# Side-chain replacements in a minibinder against archaeal ribosomal protein eS24

The starting design is a helical minibinder of 93 residues that lays its first and third helices against the archaeal small ribosomal subunit protein eS24. All complexes described here are modeled, and the binding outcomes are predictions drawn from them rather than measurements.

Target sequence: MMEVKLVSRSKNPFFNREEVEFVVEHEGEGTPNRVEVRRKLAALLNVSLDQVFIRKIETEYGVGQSKGVARVYSSKDVALQIEPDYLINRNLGDESKGAA

Starting design: DEDEEEEDEGEDAKAAKKSAKSIRIGRKYFRKLMKIEEAMQMAKKSGDKKMTRKLVKELMKLRKDLRKESFISGSIFKQLMNAIRLLIKALLQ

Computed backbone of the complex, before any changes:
Amino acid sequence: MMEVKLVSRSKNPFFNREEVEFVVEHEGEGTPNRVEVRRKLAALLNVSLDQVFIRKIETEYGVGQSKGVARVYSSKDVALQIEPDYLINRNLGDESKGAA
Amino acid sequence: DEDEEEEDEGEDAKAAKKSAKSIRIGRKYFRKLMKIEEAMQMAKKSGDKKMTRKLVKELMKLRKDLRKESFISGSIFKQLMNAIRLLIKALLQ
């Protein structure tokens, strides 16, 4: 249904994380579901879901494609110390909506 | 059991609130440092030595302010101090 492809990975030495660029191909669908995208990124990066924090997804008009940027931390604890609350809530809060 | 800092009602509720405050204060500093890193990349690209000096002064002020923080955990403090150190080093290259 939806495909996620990694475009780049680079280290940020100042904040002990990786910066990841990705593309979402979602032909015939609207804005990509962030929870599903995050799950696919975690699988592609071979890391735990709670290590991946999507910064933004921007849909490109006319092509059924979106570009995104994510940050990958070595653990959830590191991410919680660095990421601002709104990104934590956006990434982890969406996870709690679908499950108990 | 080597690591038993699970939440206990009562006294550990106070520790959890203190930890949350520490994280909130730490994120304020991280946000400022991330903006300084962005400005550093621009200043290095353009060769703007005035901006470079300004950023170093700003980092030294943040370091001084961080040392005065009463509620920041040792782990967050170490990460912030390391980021400040690396940024100053990068600016002086």
């Amino acid at each position: 249904m939806m495909e996620v492809k990694l475009v780049s990975r680079s280290k940020n030495p100042f904040f002990n994380r990786e910066e990841v660029e990705f593309v979402v191909e979602h032909e015939g669908e609207g804005t990509p579901n962030r929870v599903e995208v995050r799950r696919k990124l975690a699988a592609l990066l071979n890391v735990s879901l709670d290590q991946v924090f999507i910064r933004k997804i921007e849909t490109e008009y006319g092509v059924g494609q979106s570009k995104g940027v994510a940050r990958v931390y070595s653990s959830k604890d590191v991410a919680l110390q660095i990421e601002p609350d709104y990104l934590i809530n956006r990434n982890l809060g969406d996870e709690s909506k679908g499950a108990a | 059991d080597e690591d038993e800092e699970e939440e206990d009602e009562g006294e550990d509720a106070k520790a959890a609130k203190k930890s949350a405050k520490s994280i909130r204060i730490g994120r304020k500093y991280f946000r400022k440092l991330m903006k300084i890193e962005e400005a550093m990349q621009m200043a290095k690209k353009s060769g703007d030595k005035k901006m470079t000096r300004k950023l170093v002064k700003e980092l030294m002020k943040l370091r001084k302010d961080l040392r005065k923080e009463s509620f920041i955990s040792g782990s967050i403090f170490k990460q912030l101090m390391n980021a400040i150190r690396l940024l100053i080093k990068a600016l002086l290259q």

A target loop presents F14 and F15. Binder residues F30, L33, M34 and E37 contact F15, while E37, M40, L86, L87 and A90 surround F14. Along the target's L80–D85 stretch, binder F30 meets Q81 and I82, I76 and Q79 meet Q81, and R27 reaches L80 and D85.

Each step modifies the best design so far, called the parent, and is compared with it. Replaced residues always belong to the binder, and their contact partners to the target.

## Step 1: M34E/A90E

M34, in helix 1, rests against F15, and A90, in helix 3, against F14. If both become glutamate, the predicted verdict is improved binding, and the variant becomes the parent.

Both ring contacts persist, and E34 adds salt bridges to R17 and R71. This charge pairing plausibly explains the gain, although neither replacement is tested alone.

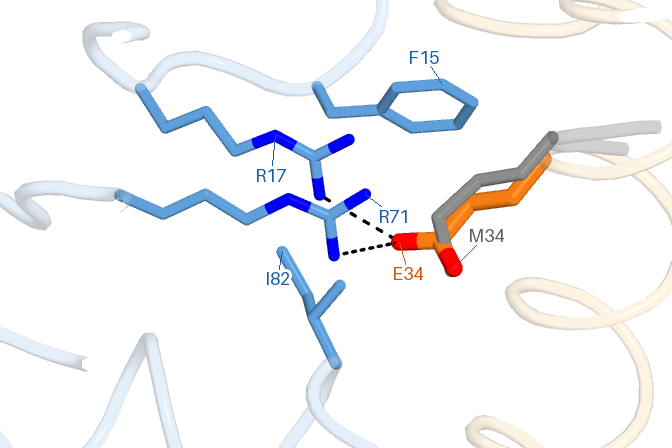
M34E beside target F15, R17, R71 and I82, with the old side chain gray, the new one orange and target residues blue. Each close-up shows one of several predicted models, with close polar atoms joined by dashes; the text follows the consensus of the predictions, so the two can differ.

## Step 2: R27N/L86R

R27, in helix 1, hydrogen-bonds to the L80 backbone and pairs with D85, while L86, in helix 3, touches F14. Per the model, binding moves sharply downward, and the parent stays.

No reliable pose emerges. Asparagine lacks arginine's reach and charge, and R86 would bring a charge against an aromatic ring. Either could be responsible.

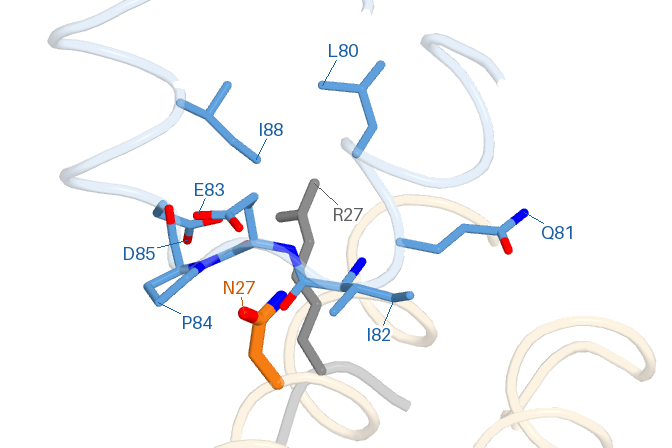
R27N near target L80, E83 and D85.

## Step 3: E34K

E34 lies against F15 and pairs with R17 and R71. Introducing lysine greatly decreases predicted affinity, so glutamate is retained.

The variant cannot be placed with confidence. A positive side chain facing these arginines probably turns attraction into repulsion.

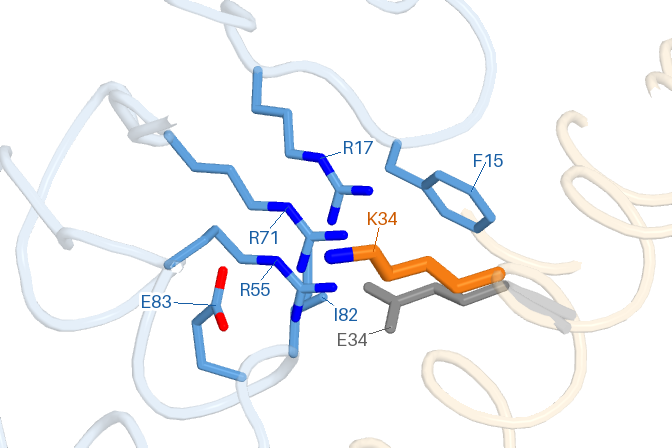
E34K, laid onto the parent's pose, with target F15, R17 and R71.

## Step 4: R27K

R27 engages the L80 backbone and the D85 carboxylate. When lysine takes its place, modeled binding improves greatly, and R27K is carried forward.

K27 keeps those interactions, adds a hydrogen bond to the E83 backbone and leans on Q81, which binder I23 now also touches. The compact ammonium group may fit among the backbone carbonyls better than arginine's broad, flat guanidinium.

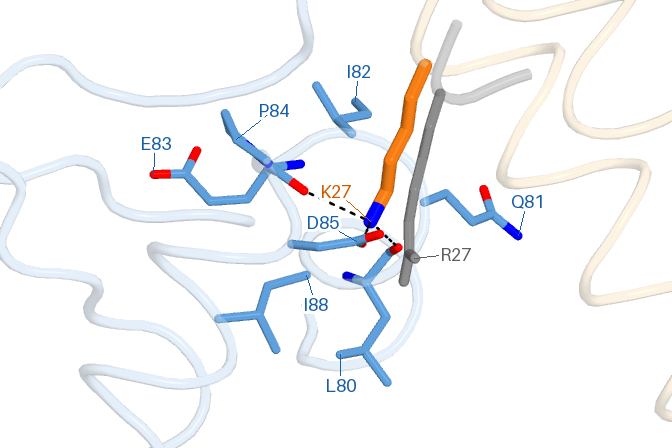
R27K among target L80, Q81, E83 and D85.

## Step 5: L33I/L87I

L33, in helix 1, contacts F15, and L87, in helix 3, contacts F14. The double isoleucine variant shows a large loss of predicted affinity and is set aside.

Both residues keep their partners, and binder K27 gains packing against E83, so the contacts do not explain the loss. Branching at the β-carbon may suit these helical sites poorly.

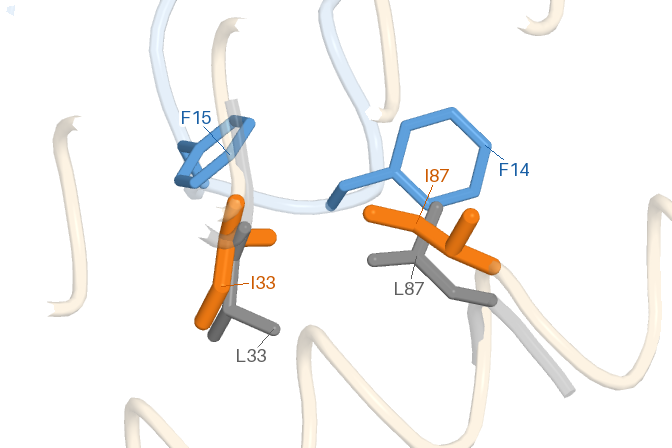
L33I and L87I beside target F14 and F15.

## Step 6: Q79M/L87F

In helix 3, Q79 hydrogen-bonds to Q81 and L87 sits against F14. Applied together, these replacements are predicted to be about neutral, and the parent is kept.

M79 trades the hydrogen bond for packing against Q81, and F87 reaches both F14 and F15. Both changes may be tolerated, or their effects may cancel.

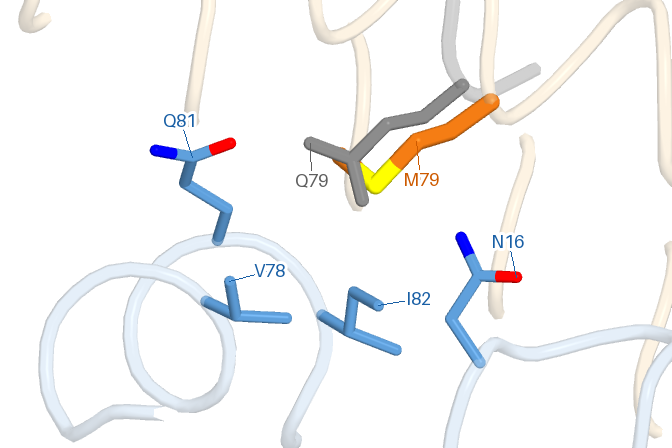
Q79M near target V78, Q81 and I82.

## Step 7: L33I/E34F/E37D

All three original residues touch F15 from helix 1, with E34 also pairing with R17 and R71, and E37 touching F14. If the replacements are introduced, severe impairment is expected, and none is kept.

The model finds no dependable pose. F34 cannot form salt bridges, D37 has less reach and I33 is β-branched, but their shares cannot be separated.

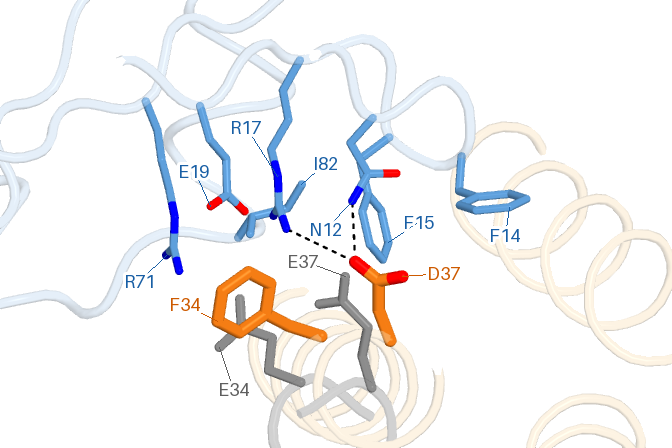
E34F and E37D with target F14, F15, R17 and R71.

## Step 8: L33E

L33 makes a nonpolar contact with F15. Per the model, binding after L33E falls far below that of the parent, which stays.

The binder's placement becomes uncertain. Burying a carboxylate against the ring probably costs hydration without a compensating interaction.

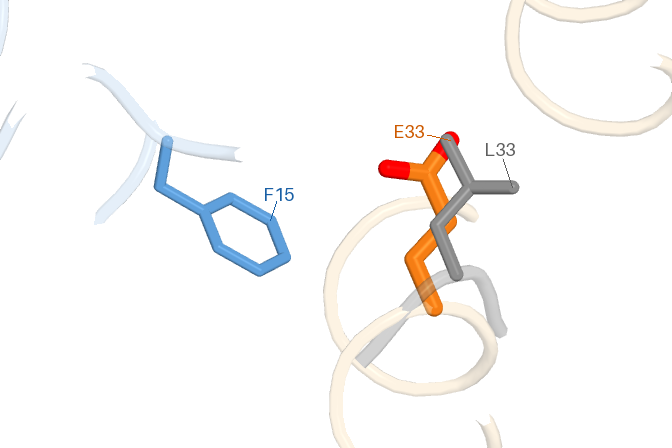
L33E beside target F15.

## Step 9: F30L

F30, in helix 1, spans F15 and I82. Introducing leucine strongly decreases computed affinity, so phenylalanine remains.

L30 touches the same residues, but binder Q79 loses its hydrogen bond to Q81. The larger, flat ring probably fills the space between the two target segments more completely.

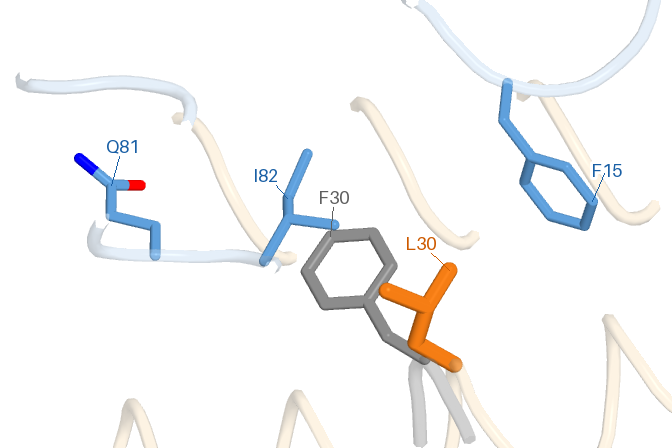
F30L with target F15, Q81 and I82.

## Step 10: E34Q/E37K

E34 contacts F15, R17 and R71, while E37 lies across F14 and F15. When both are replaced, predicted binding declines steeply, and the variant is dropped.

No convincing complex forms. Removing one negative charge and reversing another probably suits the arginine-bearing surface poorly.

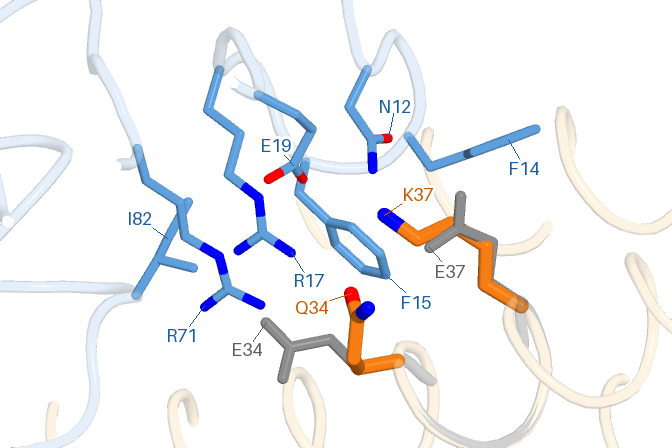
E34Q and E37K, laid onto the parent's pose, near target F14, F15, R17 and R71.

## Step 11: I23K/K27N/I76Y

I23, in helix 1, and I76, in helix 3, rest on Q81, and K27 engages L80, Q81, E83 and D85. The variant gives a large predicted affinity loss and is not retained.

K23 and Y76 only graze the target, and N27 lies against P84 without lysine's hydrogen bonds or salt bridge. Lost polar anchoring and looser packing around Q81 may both contribute.

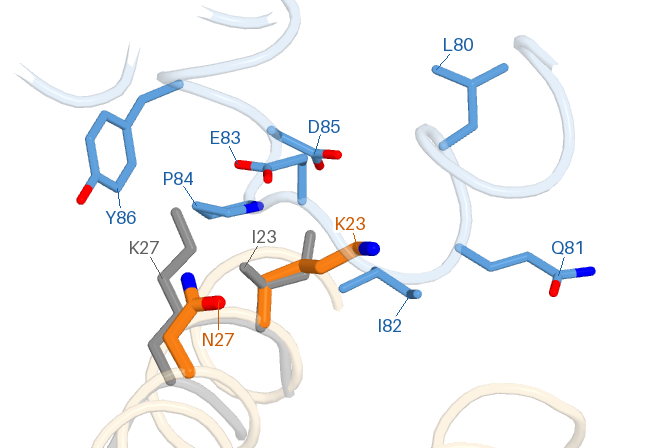
I23K and K27N near target Q81, P84 and D85, with the parent laid onto the variant's pose.

## Step 12: K14L/Q41Y/Q79M

Binder K14 and Q41, in helix 1, have no persistent target contact, while Q79 hydrogen-bonds to Q81. Applied to the parent, the combination is predicted to benefit binding, and all three replacements are carried forward.

M79 nestles against Q81 and I82, Y41 brushes F14, and L14 still has no steady partner. Added nonpolar packing may help, but M79 cannot take sole credit, particularly as it gives no net gain alongside L87F in step 6.

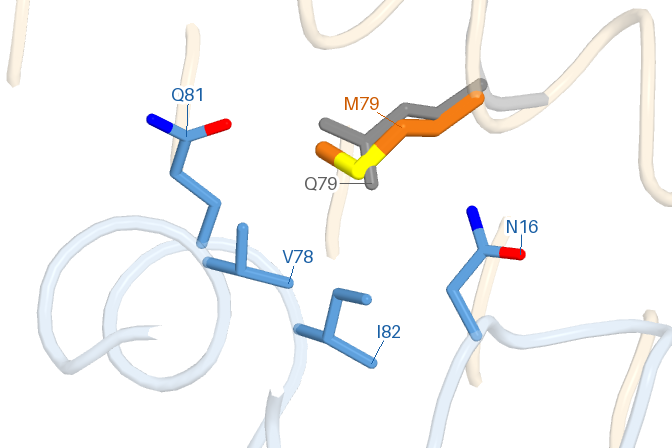
Q79M with target N16, V78, Q81 and I82.

## Step 13: K27L

K27 bonds to the L80 and E83 backbone, touches Q81 and pairs with D85. If leucine is introduced, the computed verdict is severe impairment, and lysine stays.

No trustworthy pose results. Leucine offers neither charge nor a side-chain hydrogen-bond donor, which suggests that this site depends on lysine's ammonium tip.

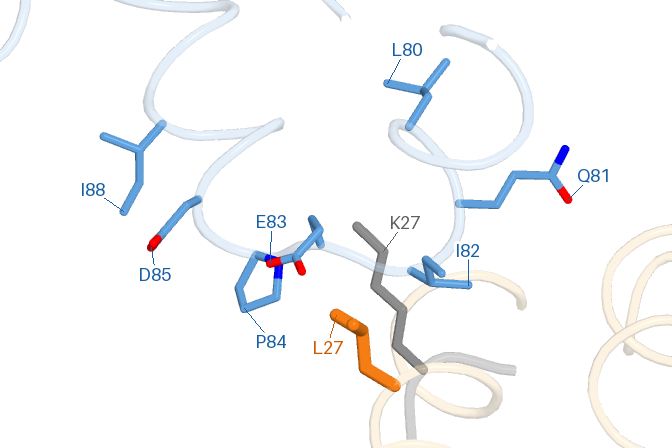
K27L near target L80, E83 and D85.

## Step 14: F30V/E37Q/L86A

F30 contacts F15 and I82, and L86 contacts F14. In this parent, E37 touches both rings and hydrogen-bonds to N12. Per the model, the replacements move binding far downward, and they are discarded.

V30 no longer reaches I82, Q37 keeps N12 and F14 but loses F15, and A86 still touches F14. Binder M79 also loses Q81. Thinner packing across the interface is the likely cause.

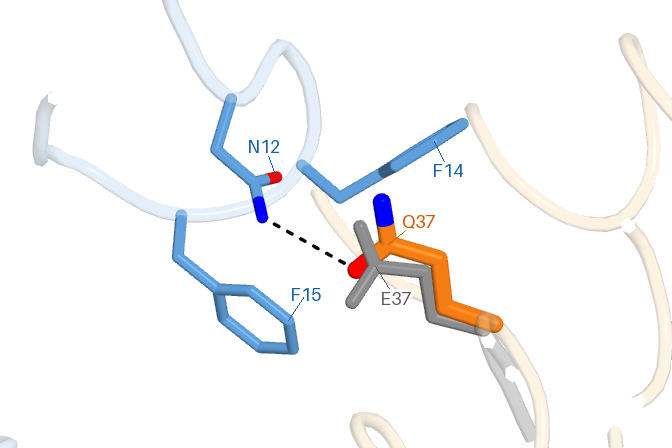
E37Q beside target N12, F14 and F15.

## Step 15: T52A

T52, in helix 2, makes no lasting contact with the target. Introducing alanine leaves predicted affinity essentially unchanged, and the parent is kept.

A52 likewise has no partner, consistent with a position outside the interface.

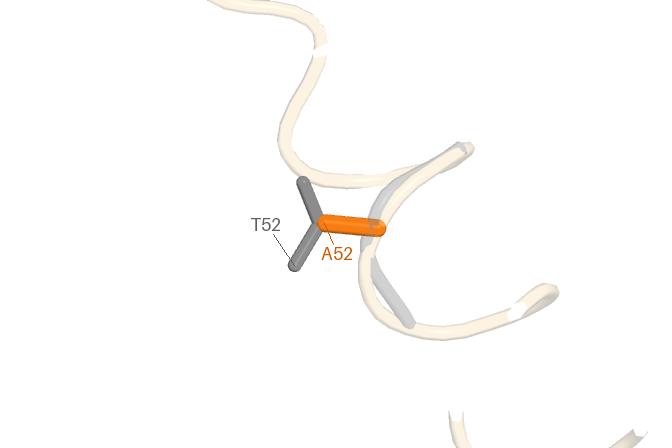
T52A, with no target residue close enough to be drawn.

## Step 16: F30M/E34H

F30 sits against F15 and I82, and E34 touches F15 while pairing with R17 and R71. When both are replaced, modeled binding declines greatly, and neither change is kept.

M30 retains its partners, and H34 contacts F15 and hydrogen-bonds to R17, but the salt bridges disappear. Binder R31 loses P84, and M79 loses Q81. A mostly neutral histidine probably substitutes poorly for a carboxylate, and flexible methionine for a rigid ring.

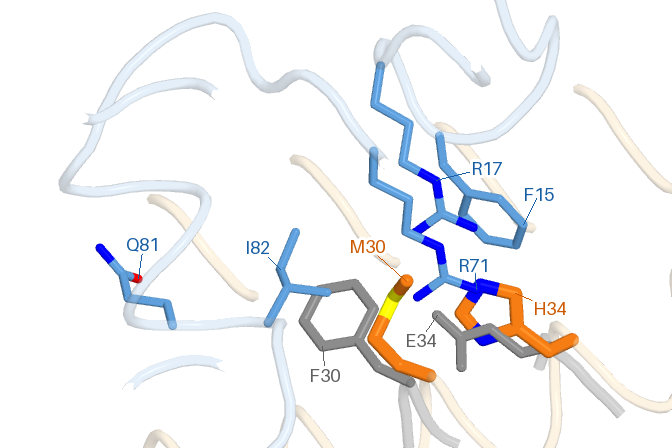
F30M and E34H with target F15, R17, R71 and I82.

## Step 17: E37S

E37 hydrogen-bonds to N12 and lies along F14 and F15. The serine variant shows a loss of predicted affinity, though not a drastic one, and is set aside.

S37 keeps only F15, while binder R31 loses P84 and binder A83 loses F15. Serine appears too short to span the loop.

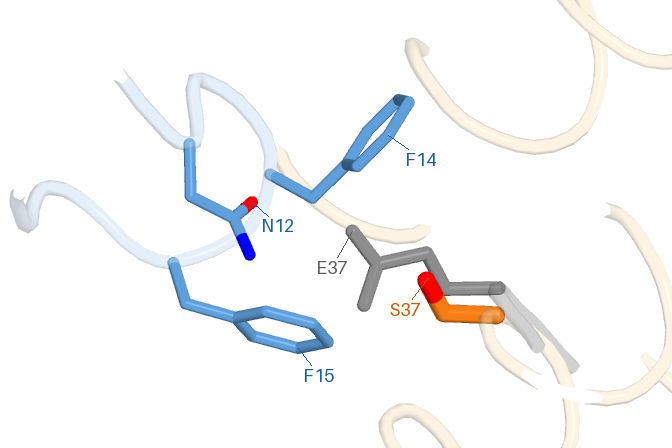
E37S beside target N12, F14 and F15.

## Step 18: K27L/E34D

K27 holds the L80–D85 stretch, and E34 contacts F15, R17 and R71. Applied together, these replacements are predicted to be highly detrimental, and the parent stands.

The pose is unresolved. K27L alone does comparable damage in step 13, so the effect of a shorter acid at position 34 remains unknown.

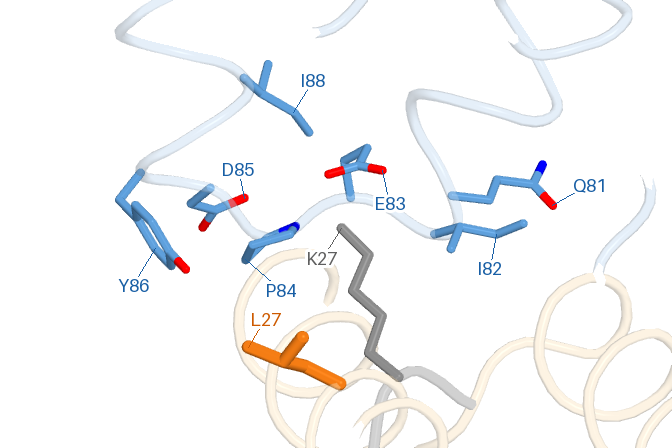
K27L with target Q81, E83 and D85.

## Step 19: K27P/L33F/L86V

K27 engages L80, Q81, E83 and D85, while L33 touches F15 and L86 touches F14. If all three are replaced, the expected result is severe impairment, and the variant is dropped.

No well-defined complex emerges. Proline removes the ammonium group and may distort helix 1, while bulkier F33 and β-branched V86 could disturb packing around the rings.

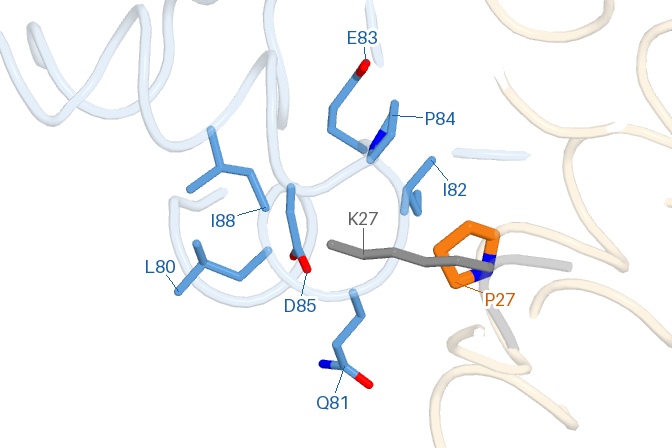
K27P near target L80, E83 and D85.

## The resulting design

The best design overall comes from step 12 and carries K14L/R27K/M34E/Q41Y/Q79M/A90E. It is predicted to bind far better than the starting design, and its interface is modeled with confidence.

Final sequence: DEDEEEEDEGEDALAAKKSAKSIRIGKKYFRKLEKIEEAMYMAKKSGDKKMTRKLVKELMKLRKDLRKESFISGSIFKMLMNAIRLLIKELLQ

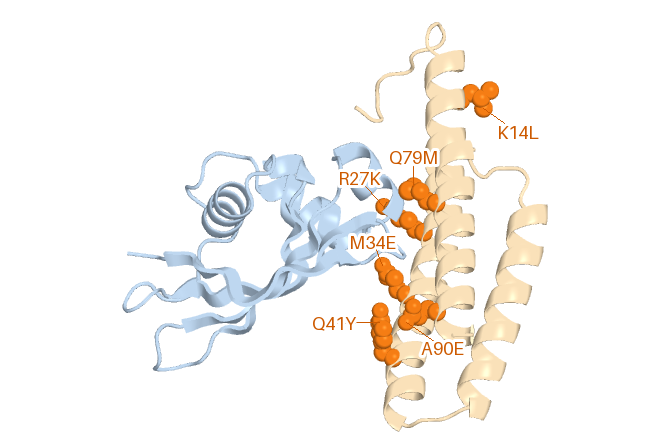
The whole final complex, with the target pale blue, the binder pale orange and side chains that differ from the start as orange spheres.

## What the predictions favor against eS24

The predictions favor close nonpolar packing around target F14, F15 and I82, flanked by complementary charges. Lysine at binder position 27, which reaches the L80 and E83 backbone and pairs with D85, gives the clearest isolated gain. Glutamate is favored at 34, opposite R17 and R71, and at 37, where it spans N12, F14 and F15.

In the packed center, single replacements support phenylalanine at binder position 30 and leucine at 33. Leucines at 86 and 87 against F14, and methionine at 79 against Q81 and I82, fit the best model, although their evidence comes only from combined replacements.

The changes to avoid are loss of the positive tip at 27, a positive charge at 34, an acid at 33, and smaller side chains at 30 or 37. More tentatively, the predictions also disfavor β-branched residues around the target's paired phenylalanines, even where the same contacts survive.